# Substitutions in a nanobody against a bacterial KTSC domain-containing protein

Target, a bacterial KTSC domain-containing protein: MTLFKKIPVTFADKDYEIRVLYDDASIHVIAFLNNHPANGYRYQIKIPTEFDVERVLGTDVVEELVEMSKNDIIEKRWENLLKVMHENKQRK

Starting nanobody, numbered sequentially along the chain: QVQLQESGGGLVQAGGSLRLSCAASGSFPRRYEMGWYRQAPGKQRELVAVIIARQPFYADSVKGRFTISRDNAKNTVYLQMDSLRPEDTAVYYCNAIDLIADGDEYWGQGTQVTVSS

Folding the sequences together gives this model.
């Protein structure tokens, strides 16, 4: 996997980093916190064999997926899921 | 589970047009990579067109003749096929891939397109 971009996102006093990675078959968008994946949502594009990955990297596709990853962080999707799971355990 | 249903195939003379539709049903919360593939007898399945996020991509053999589009309100992807040639004769398959990693890949059952000379 080759690193294409790192996008810093500071939210709620945490310094996230969205990394865009690729090879000849796929593009991945993953949010990191403290060098570990920060949520359960990772985005993946499979590149058809008829295309070079650079053809897709040269479009707005990457920016759209990065924005989706930022919104997952800002909406606290993973943190809210973990909170619900913890509350369910405490009911017993 | 997502279900994909193709329609719009048929017999057409060379130079004619067809519009294929693929309606998605079921739990399909994110639809960022959808497309059309085709398979002629004795050949491997090949890409025709794909929409990734909002960007269309085309195989070189159909660029300028085919147009892929999506109607998110109807959960439907379309393939407008113009200037059809006998070599476009194939079964056309709708495909959808969830953009979330480890997401499922879905295929329709296919619709026959036959272009007569």
């Amino acid at each position: 996997m080759t690193l294409f971009k790192k996008i810093p996102v500071t939210f709620a006093d945490k310094d996230y980093e969205i990394r865009v990675l690729y090879d000849d078959a796929s593009i991945h968008v993953i949010a990191f916190l403290n060098n570990h994946p920060a949520n359960g949502y990772r985005y993946q594009i499979k590149i058809p064999t008829e295309f070079d990955v650079e053809r897709v990297l040269g479009t707005d596709v990457v920016e759209e997926l990065v924005e989706m990853s930022k919104n997952d962080i800002i909406e606290k999707r993973w943190e809210n899921l973990l909170k619900v799971m913890h509350e369910n355990k405490q009911r017993k | 589970q997502v279900q994909l249903q193709e329609s719009g195939g048929g017999l057409v003379q060379a130079g004619g047009s067809l519009r294929l539709s693929c309606a998605a049903s079921g739990s399909f919360p994110r639809r960022y990579e959808m497309g059309w593939y085709r398979q002629a007898p004795g050949k491997q399945r090949e890409l025709v067109a794909v929409i990734i996020a909002r960007q269309p991509f085309y195989a070189d053999s159909v660029k300028g003749r085919f147009t892929i589009s999506r109607d998110n309100a109807k959960n439907t992807v379309y393939l407008q096929m113009d200037s059809l040639r006998p070599e476009d004769t194939a079964v056309y398959y709708c495909n959808a891939i969830d953009l979330i990693a480890d997401g499922d890949e879905y295929w329709g059952q296919g619709t026959q397109v036959t272009v007569s000379s």

All structures and effects on binding described here were computed, not measured.

Step 1. Arg30Ser, in CDR1, left predicted binding about the same. Neither side chain made steady contact with the target, so losing the positive charge probably mattered little. The starting design remained the baseline.

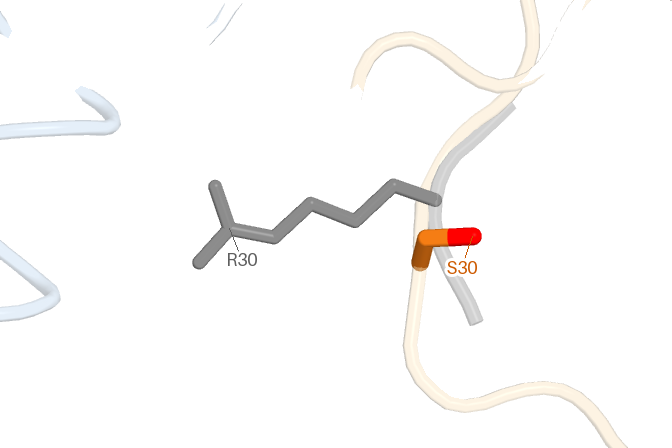
Arg30Ser, with the old binder laid onto the new pose, the old side chain gray and the new one orange; target residues, blue in close-ups, are too distant to appear. In every panel, a dashed line is a polar contact in that particular model; some don't hold up in repeat predictions, and the text doesn't count them.

Step 2. Glu33Arg, in CDR1, strengthened the modelled interaction and became the baseline. Glutamate had only grazed target Ile45 and Lys46, whereas arginine hydrogen-bonded to the Lys46 backbone, plausibly because its long side chain could reach a carbonyl. Binder Leu99 also gained packing on target Ile45, while binder Ile97 and Ile100 lost theirs on target Lys46 and Tyr41, respectively.

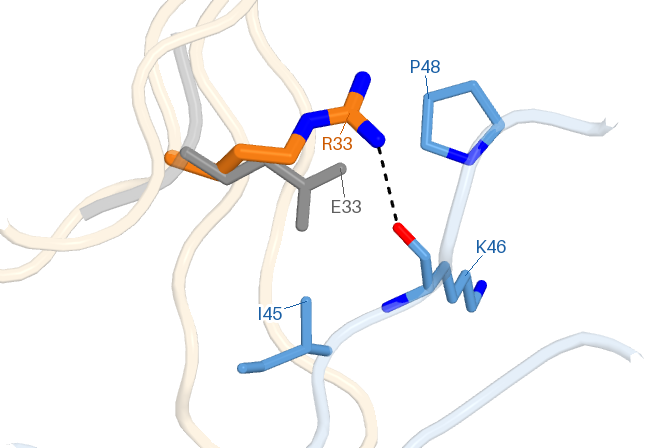
Glu33Arg with target Ile45, Lys46 and Pro48.

Step 3. Phe57Thr, in CDR2, was predicted to destabilize the complex and was discarded. The phenyl ring had rested against target Phe51, Val56, Thr59 and Val61. The variant could not be placed reliably, but small, polar threonine probably covered too little of this mostly hydrophobic patch.

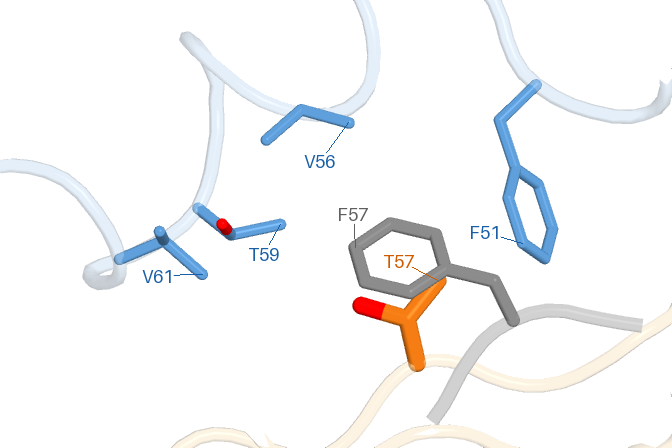
Phe57Thr with target Phe51, Val56, Thr59 and Val61.

Step 4. Val50Tyr/Ala53His/Leu99Val made predicted binding much weaker, and the baseline stood. In CDR2, Val50 had brushed target Pro48 and Phe51, and Ala53 had packed on target Glu64. In CDR3, Leu99 had packed on target Ile45 and formed a backbone-to-backbone hydrogen bond with target Gln44. No dependable pose emerged, and the loss could not be assigned to any one substitution.

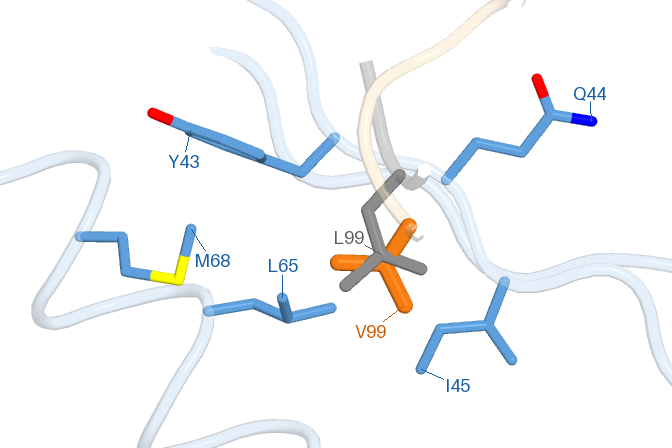
Leu99Val with target Tyr43, Gln44, Ile45, Leu65 and Met68.

Step 5. Arg54Lys, in CDR2, made no appreciable difference to the modelled interaction and was not kept. Arginine had both packed against target Glu64 and formed a salt bridge with it, while lysine retained only the packing. This suggested that the bridge contributed little, as is common for ion pairs exposed to water.

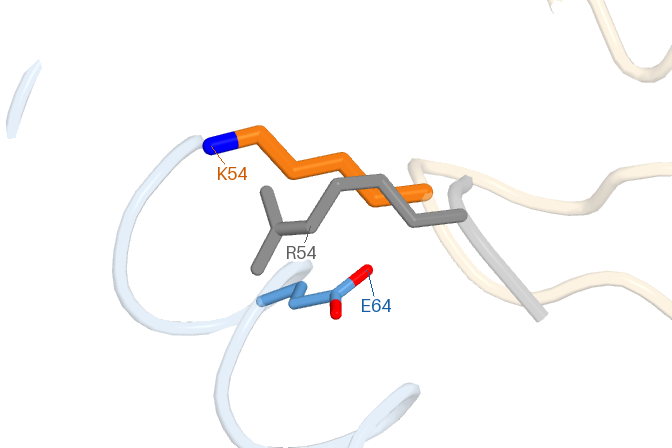
Arg54Lys with target Glu64.

Step 6. Arg33His weakened predicted binding, so arginine stayed. The histidine variant had no trustworthy pose. Its shorter, stiffer side chain may have been unable to reproduce arginine's hydrogen bond to the backbone of target Lys46.

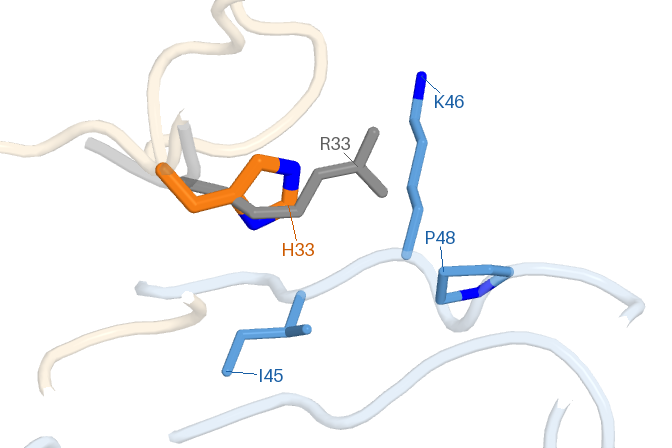
Arg33His with target Ile45, Lys46 and Pro48.

Step 7. Asp98His, in CDR3, was predicted neither to stabilize nor to destabilize the complex noticeably. Both residues made only glancing contact with target Gln44, consistent with a side chain that had little role in binding. The baseline kept aspartate.

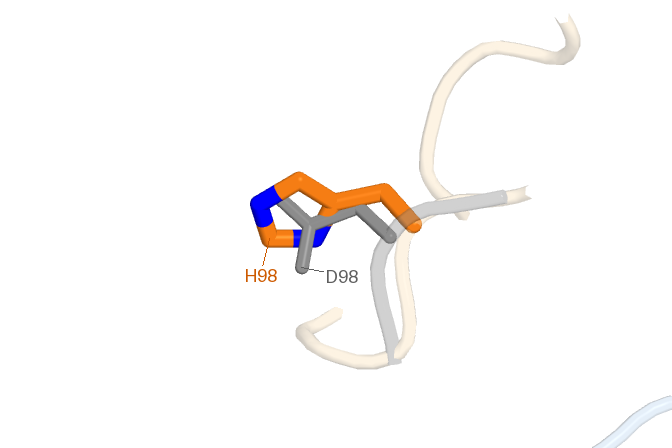
Asp98His, with no target residue near enough to be drawn.

Step 8. With Ile52Phe, in CDR2, the modelled interaction got weaker, and isoleucine was retained. It had packed against target Ile45 and Val61, bridging a strand and a helix. The variant's placement was uncertain, but a broad, rigid ring may have fitted this space poorly despite being hydrophobic too.

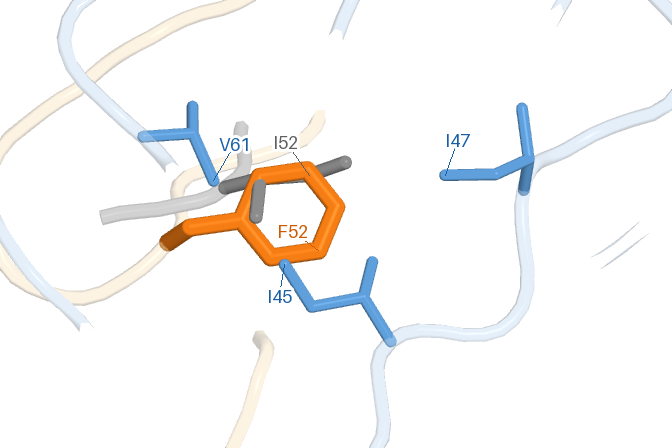
Ile52Phe with target Ile45, Ile47 and Val61.

Step 9. Ile100Thr, in CDR3, had little effect on predicted binding and was not adopted. Isoleucine had packed on target Tyr43, whereas threonine only skimmed target Arg42 and Gln44. The tyrosine contact therefore seemed dispensable.

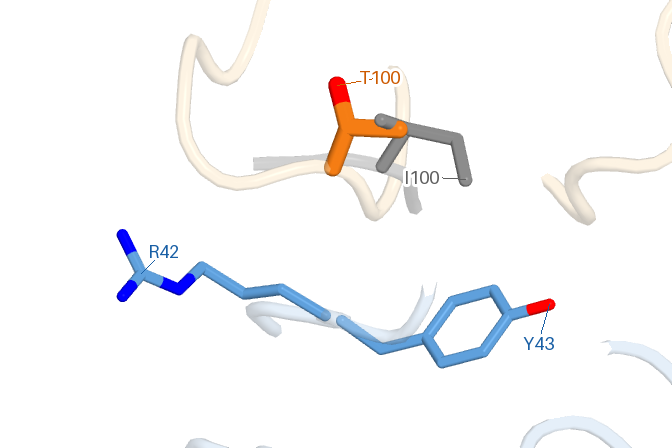
Ile100Thr with target Arg42 and Tyr43.

Step 10. Arg54Ser was predicted to stabilize the complex and was carried forward. Arginine's packing and salt bridge with target Glu64 gave way to two hydrogen bonds with that residue, one involving backbone. A short polar residue may have held the glutamate more economically than a long, flexible one. Elsewhere, binder Arg33 gained packing on target Pro48 and binder Ile100 regained target Tyr41, while binder Arg31 lost contact with target Met68.

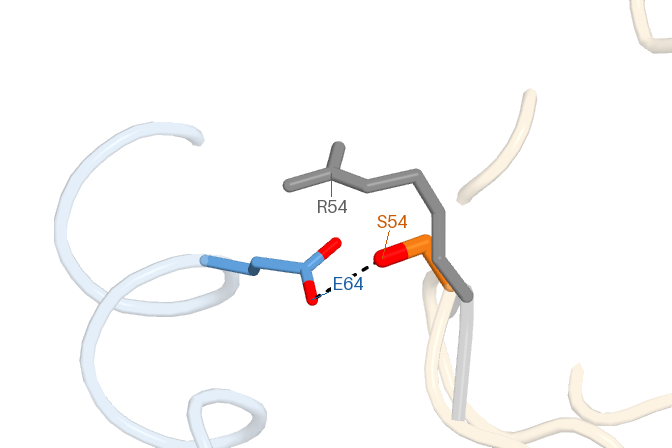
Arg54Ser with target Glu64.

Step 11. After Asp102Gln, in CDR3, the modelled interaction was about as strong as before, and the baseline was unchanged. Aspartate had lightly touched target Gln44 and Lys46, and glutamine made no lasting contact. Binder Arg33 also lost its packing on target Pro48, without evident cost.

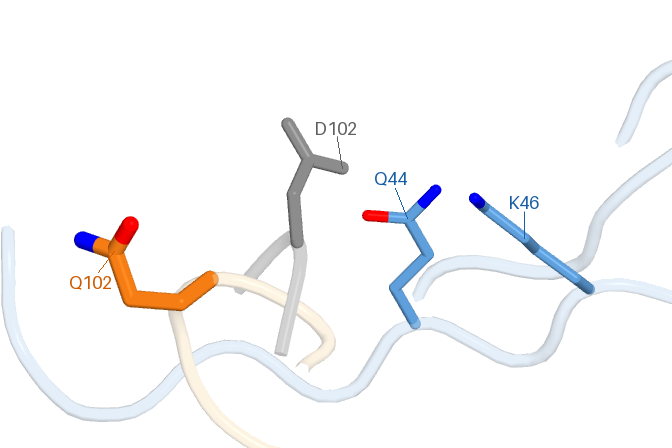
Asp102Gln with target Gln44 and Lys46.

Step 12. Phe57Tyr/Leu99Tyr/Ile100Tyr was predicted to destabilize the complex greatly and was dropped. Phe57 had covered the patch around target Phe51, Leu99 had engaged target Gln44 and Ile45, and Ile100 had packed on target Tyr41 and Tyr43. The variant gave no reliable pose. Extra bulk or buried hydroxyl groups might have been responsible, but no single tyrosine could be blamed.

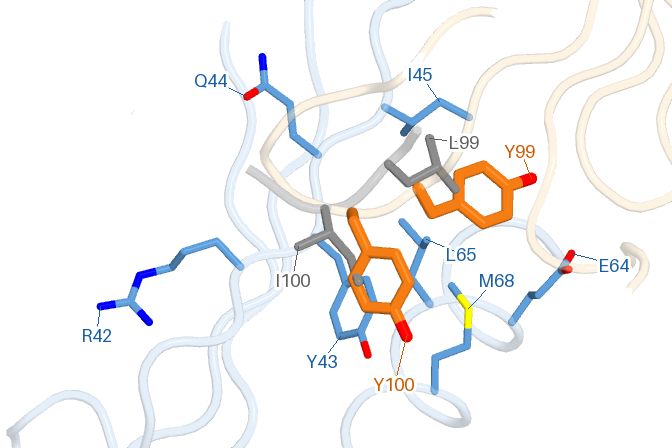
Leu99Tyr/Ile100Tyr with target Arg42, Tyr43, Gln44, Ile45, Glu64, Leu65 and Met68.

Step 13. Leu99Met gave stronger predicted binding and joined the baseline. Methionine preserved the backbone-to-backbone hydrogen bond with target Gln44 and the packing on target Ile45, and added contact with target Leu65. Its longer, unbranched side chain probably let it reach the helix without disturbing its hold on the strand.

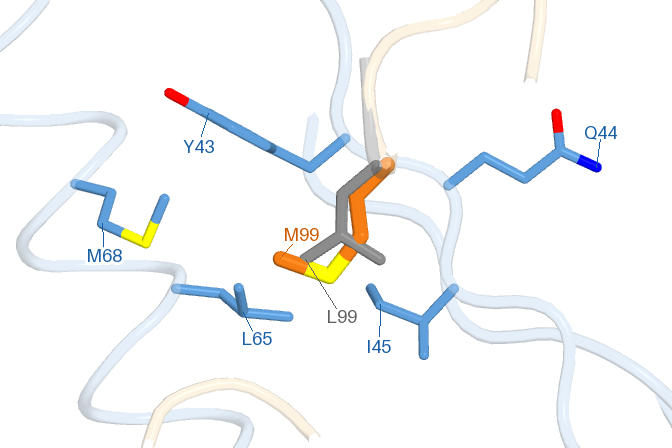
Leu99Met with target Tyr43, Gln44, Ile45, Leu65 and Met68.

Step 14. Ser54Ile weakened the modelled interaction, so serine remained. Isoleucine packed on target Glu64 but made neither of serine's hydrogen bonds, and binder Gln55 lost its own hydrogen bond to that glutamate. Together with the arginine and lysine results, this suggested that close hydrogen bonding suited the position better than positive charge or nonpolar bulk.

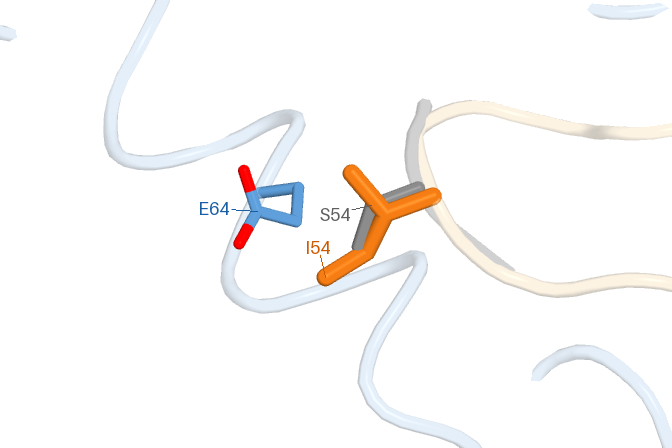
Ser54Ile with target Glu64.

Step 15. Pro29Ile/Ala53Leu/Ala101Gly strengthened predicted binding, and all three entered the baseline. Position 29, in CDR1, had no steady target contact before or after. Ala53 had packed only on target Glu64, while leucine also reached Leu65 and Met68 on the same helix. In CDR3, Ala101 had packed on target Arg42 and paired with its backbone, whereas glycine made a backbone hydrogen bond to target Gln44. Binder Gly103 gained a backbone hydrogen bond to target Lys46. Meanwhile, binder Gln55 lost its packing on target Asp60 and its hydrogen bond to Glu64, and binder Met99 lost contact with target Leu65. Wider hydrophobic coverage and a more flexible loop were both plausible explanations, but neither was tested alone.

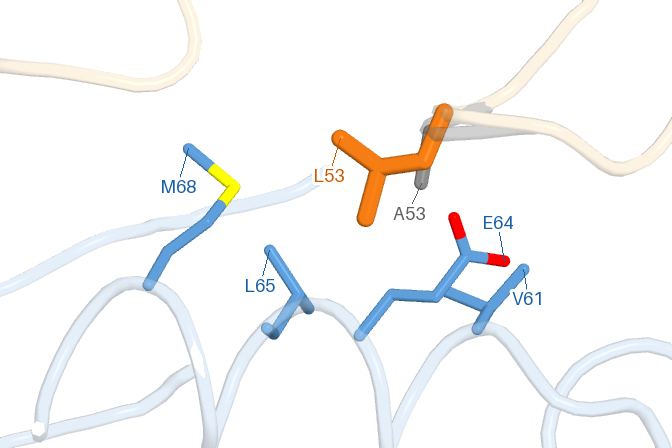
Ala53Leu with target Val61, Glu64, Leu65 and Met68.

Step 16. Arg33Ile was predicted to destabilize the complex and was not kept. Isoleucine packed on target Ile45 instead of Pro48 and could not supply arginine's hydrogen bond to the target Lys46 backbone. Binder Leu47 also lost its packing on target Pro48. New contacts, from binder Ile52 to target Val56 and through a backbone hydrogen bond from binder Asp102 to target Lys46, apparently did not compensate.

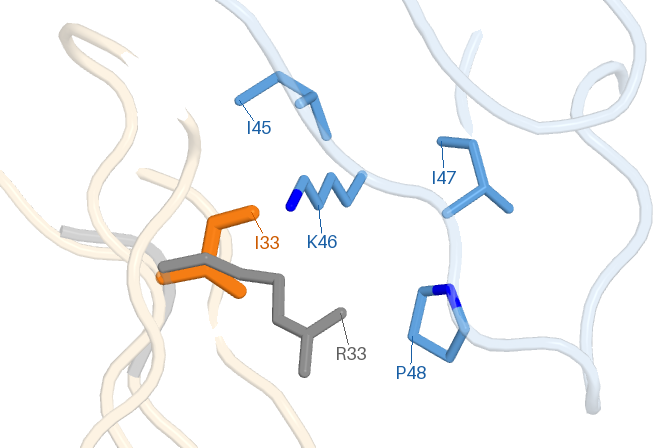
Arg33Ile with target Ile45, Lys46, Ile47 and Pro48.

Step 17. Gln55Thr, in CDR2, left the strength of the modelled interaction essentially unchanged, and glutamine stayed. Both residues packed on target Thr59 and Val61, so the shorter side chain seemed sufficient. Binder Ser54 lost its backbone hydrogen bond to target Glu64 but kept the other one.

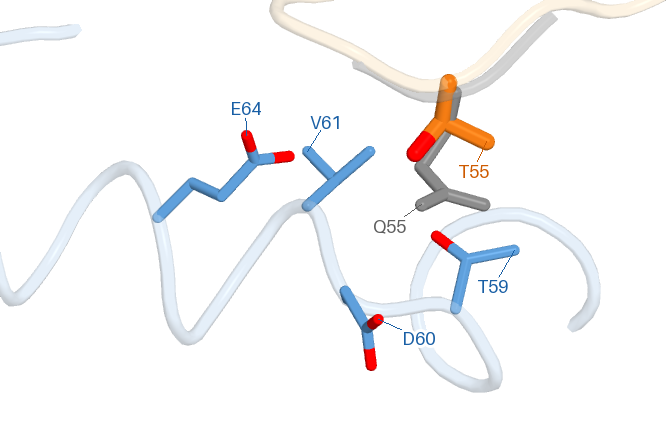
Gln55Thr with target Thr59, Asp60, Val61 and Glu64.

Step 18. With Met34Val, in CDR1, predicted binding stayed about level, and the baseline held. Neither residue contacted the target consistently. Binder Phe57 picked up packing on target Arg55, with no clear benefit.

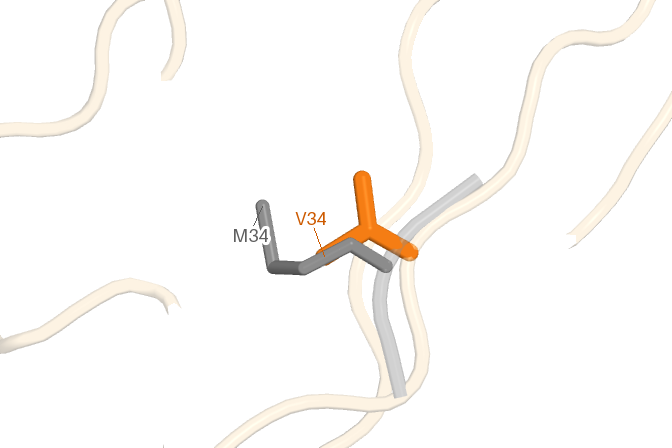
Met34Val, with no target residue within drawing distance.

The best design was the baseline from step 15, carrying Pro29Ile/Glu33Arg/Ala53Leu/Arg54Ser/Leu99Met/Ala101Gly. Its interface was modelled with confidence, and its predicted binding was much stronger than that of the starting nanobody.

Final sequence: QVQLQESGGGLVQAGGSLRLSCAASGSFIRRYRMGWYRQAPGKQRELVAVIILSQPFYADSVKGRFTISRDNAKNTVYLQMDSLRPEDTAVYYCNAIDMIGDGDEYWGQGTQVTVSS

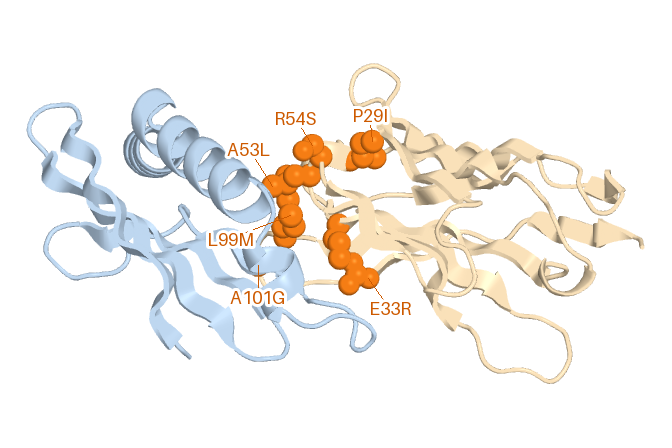
The whole final complex, with the target pale blue, the binder pale orange and the side chains that differ from the start shown as orange spheres.

The predictions favored a binder that covered the target's hydrophobic surface with well-fitted side chains. These were an aromatic Phe57 against target Phe51, Val56 and Thr59, an aliphatic Ile52 between target Ile45 and Val61, and a flexible Met99 on target Ile45. Binder Leu53 lay on target Leu65 and Met68, though its benefit was never isolated, and framework Leu47 covered target Pro48, Glu50 and Phe51.

Among polar contacts, the predictions favored a long hydrogen-bond donor at binder position 33, where arginine reached the target Lys46 backbone, and a small hydrogen-bonding residue at 54, where serine met target Glu64. The CDR3 backbone added hydrogen bonds to target Gln44 and Lys46.

Binder positions 30, 34, 55, 98, 100 and 102 tolerated the substitutions tried singly, without gain. The predictions argued against shrinking Phe57 to threonine, enlarging Ile52 to phenylalanine, replacing Arg33 with histidine or isoleucine, and exchanging Ser54 for isoleucine. They weighed most heavily against the two combinations that placed several new aromatic side chains at the interface at once.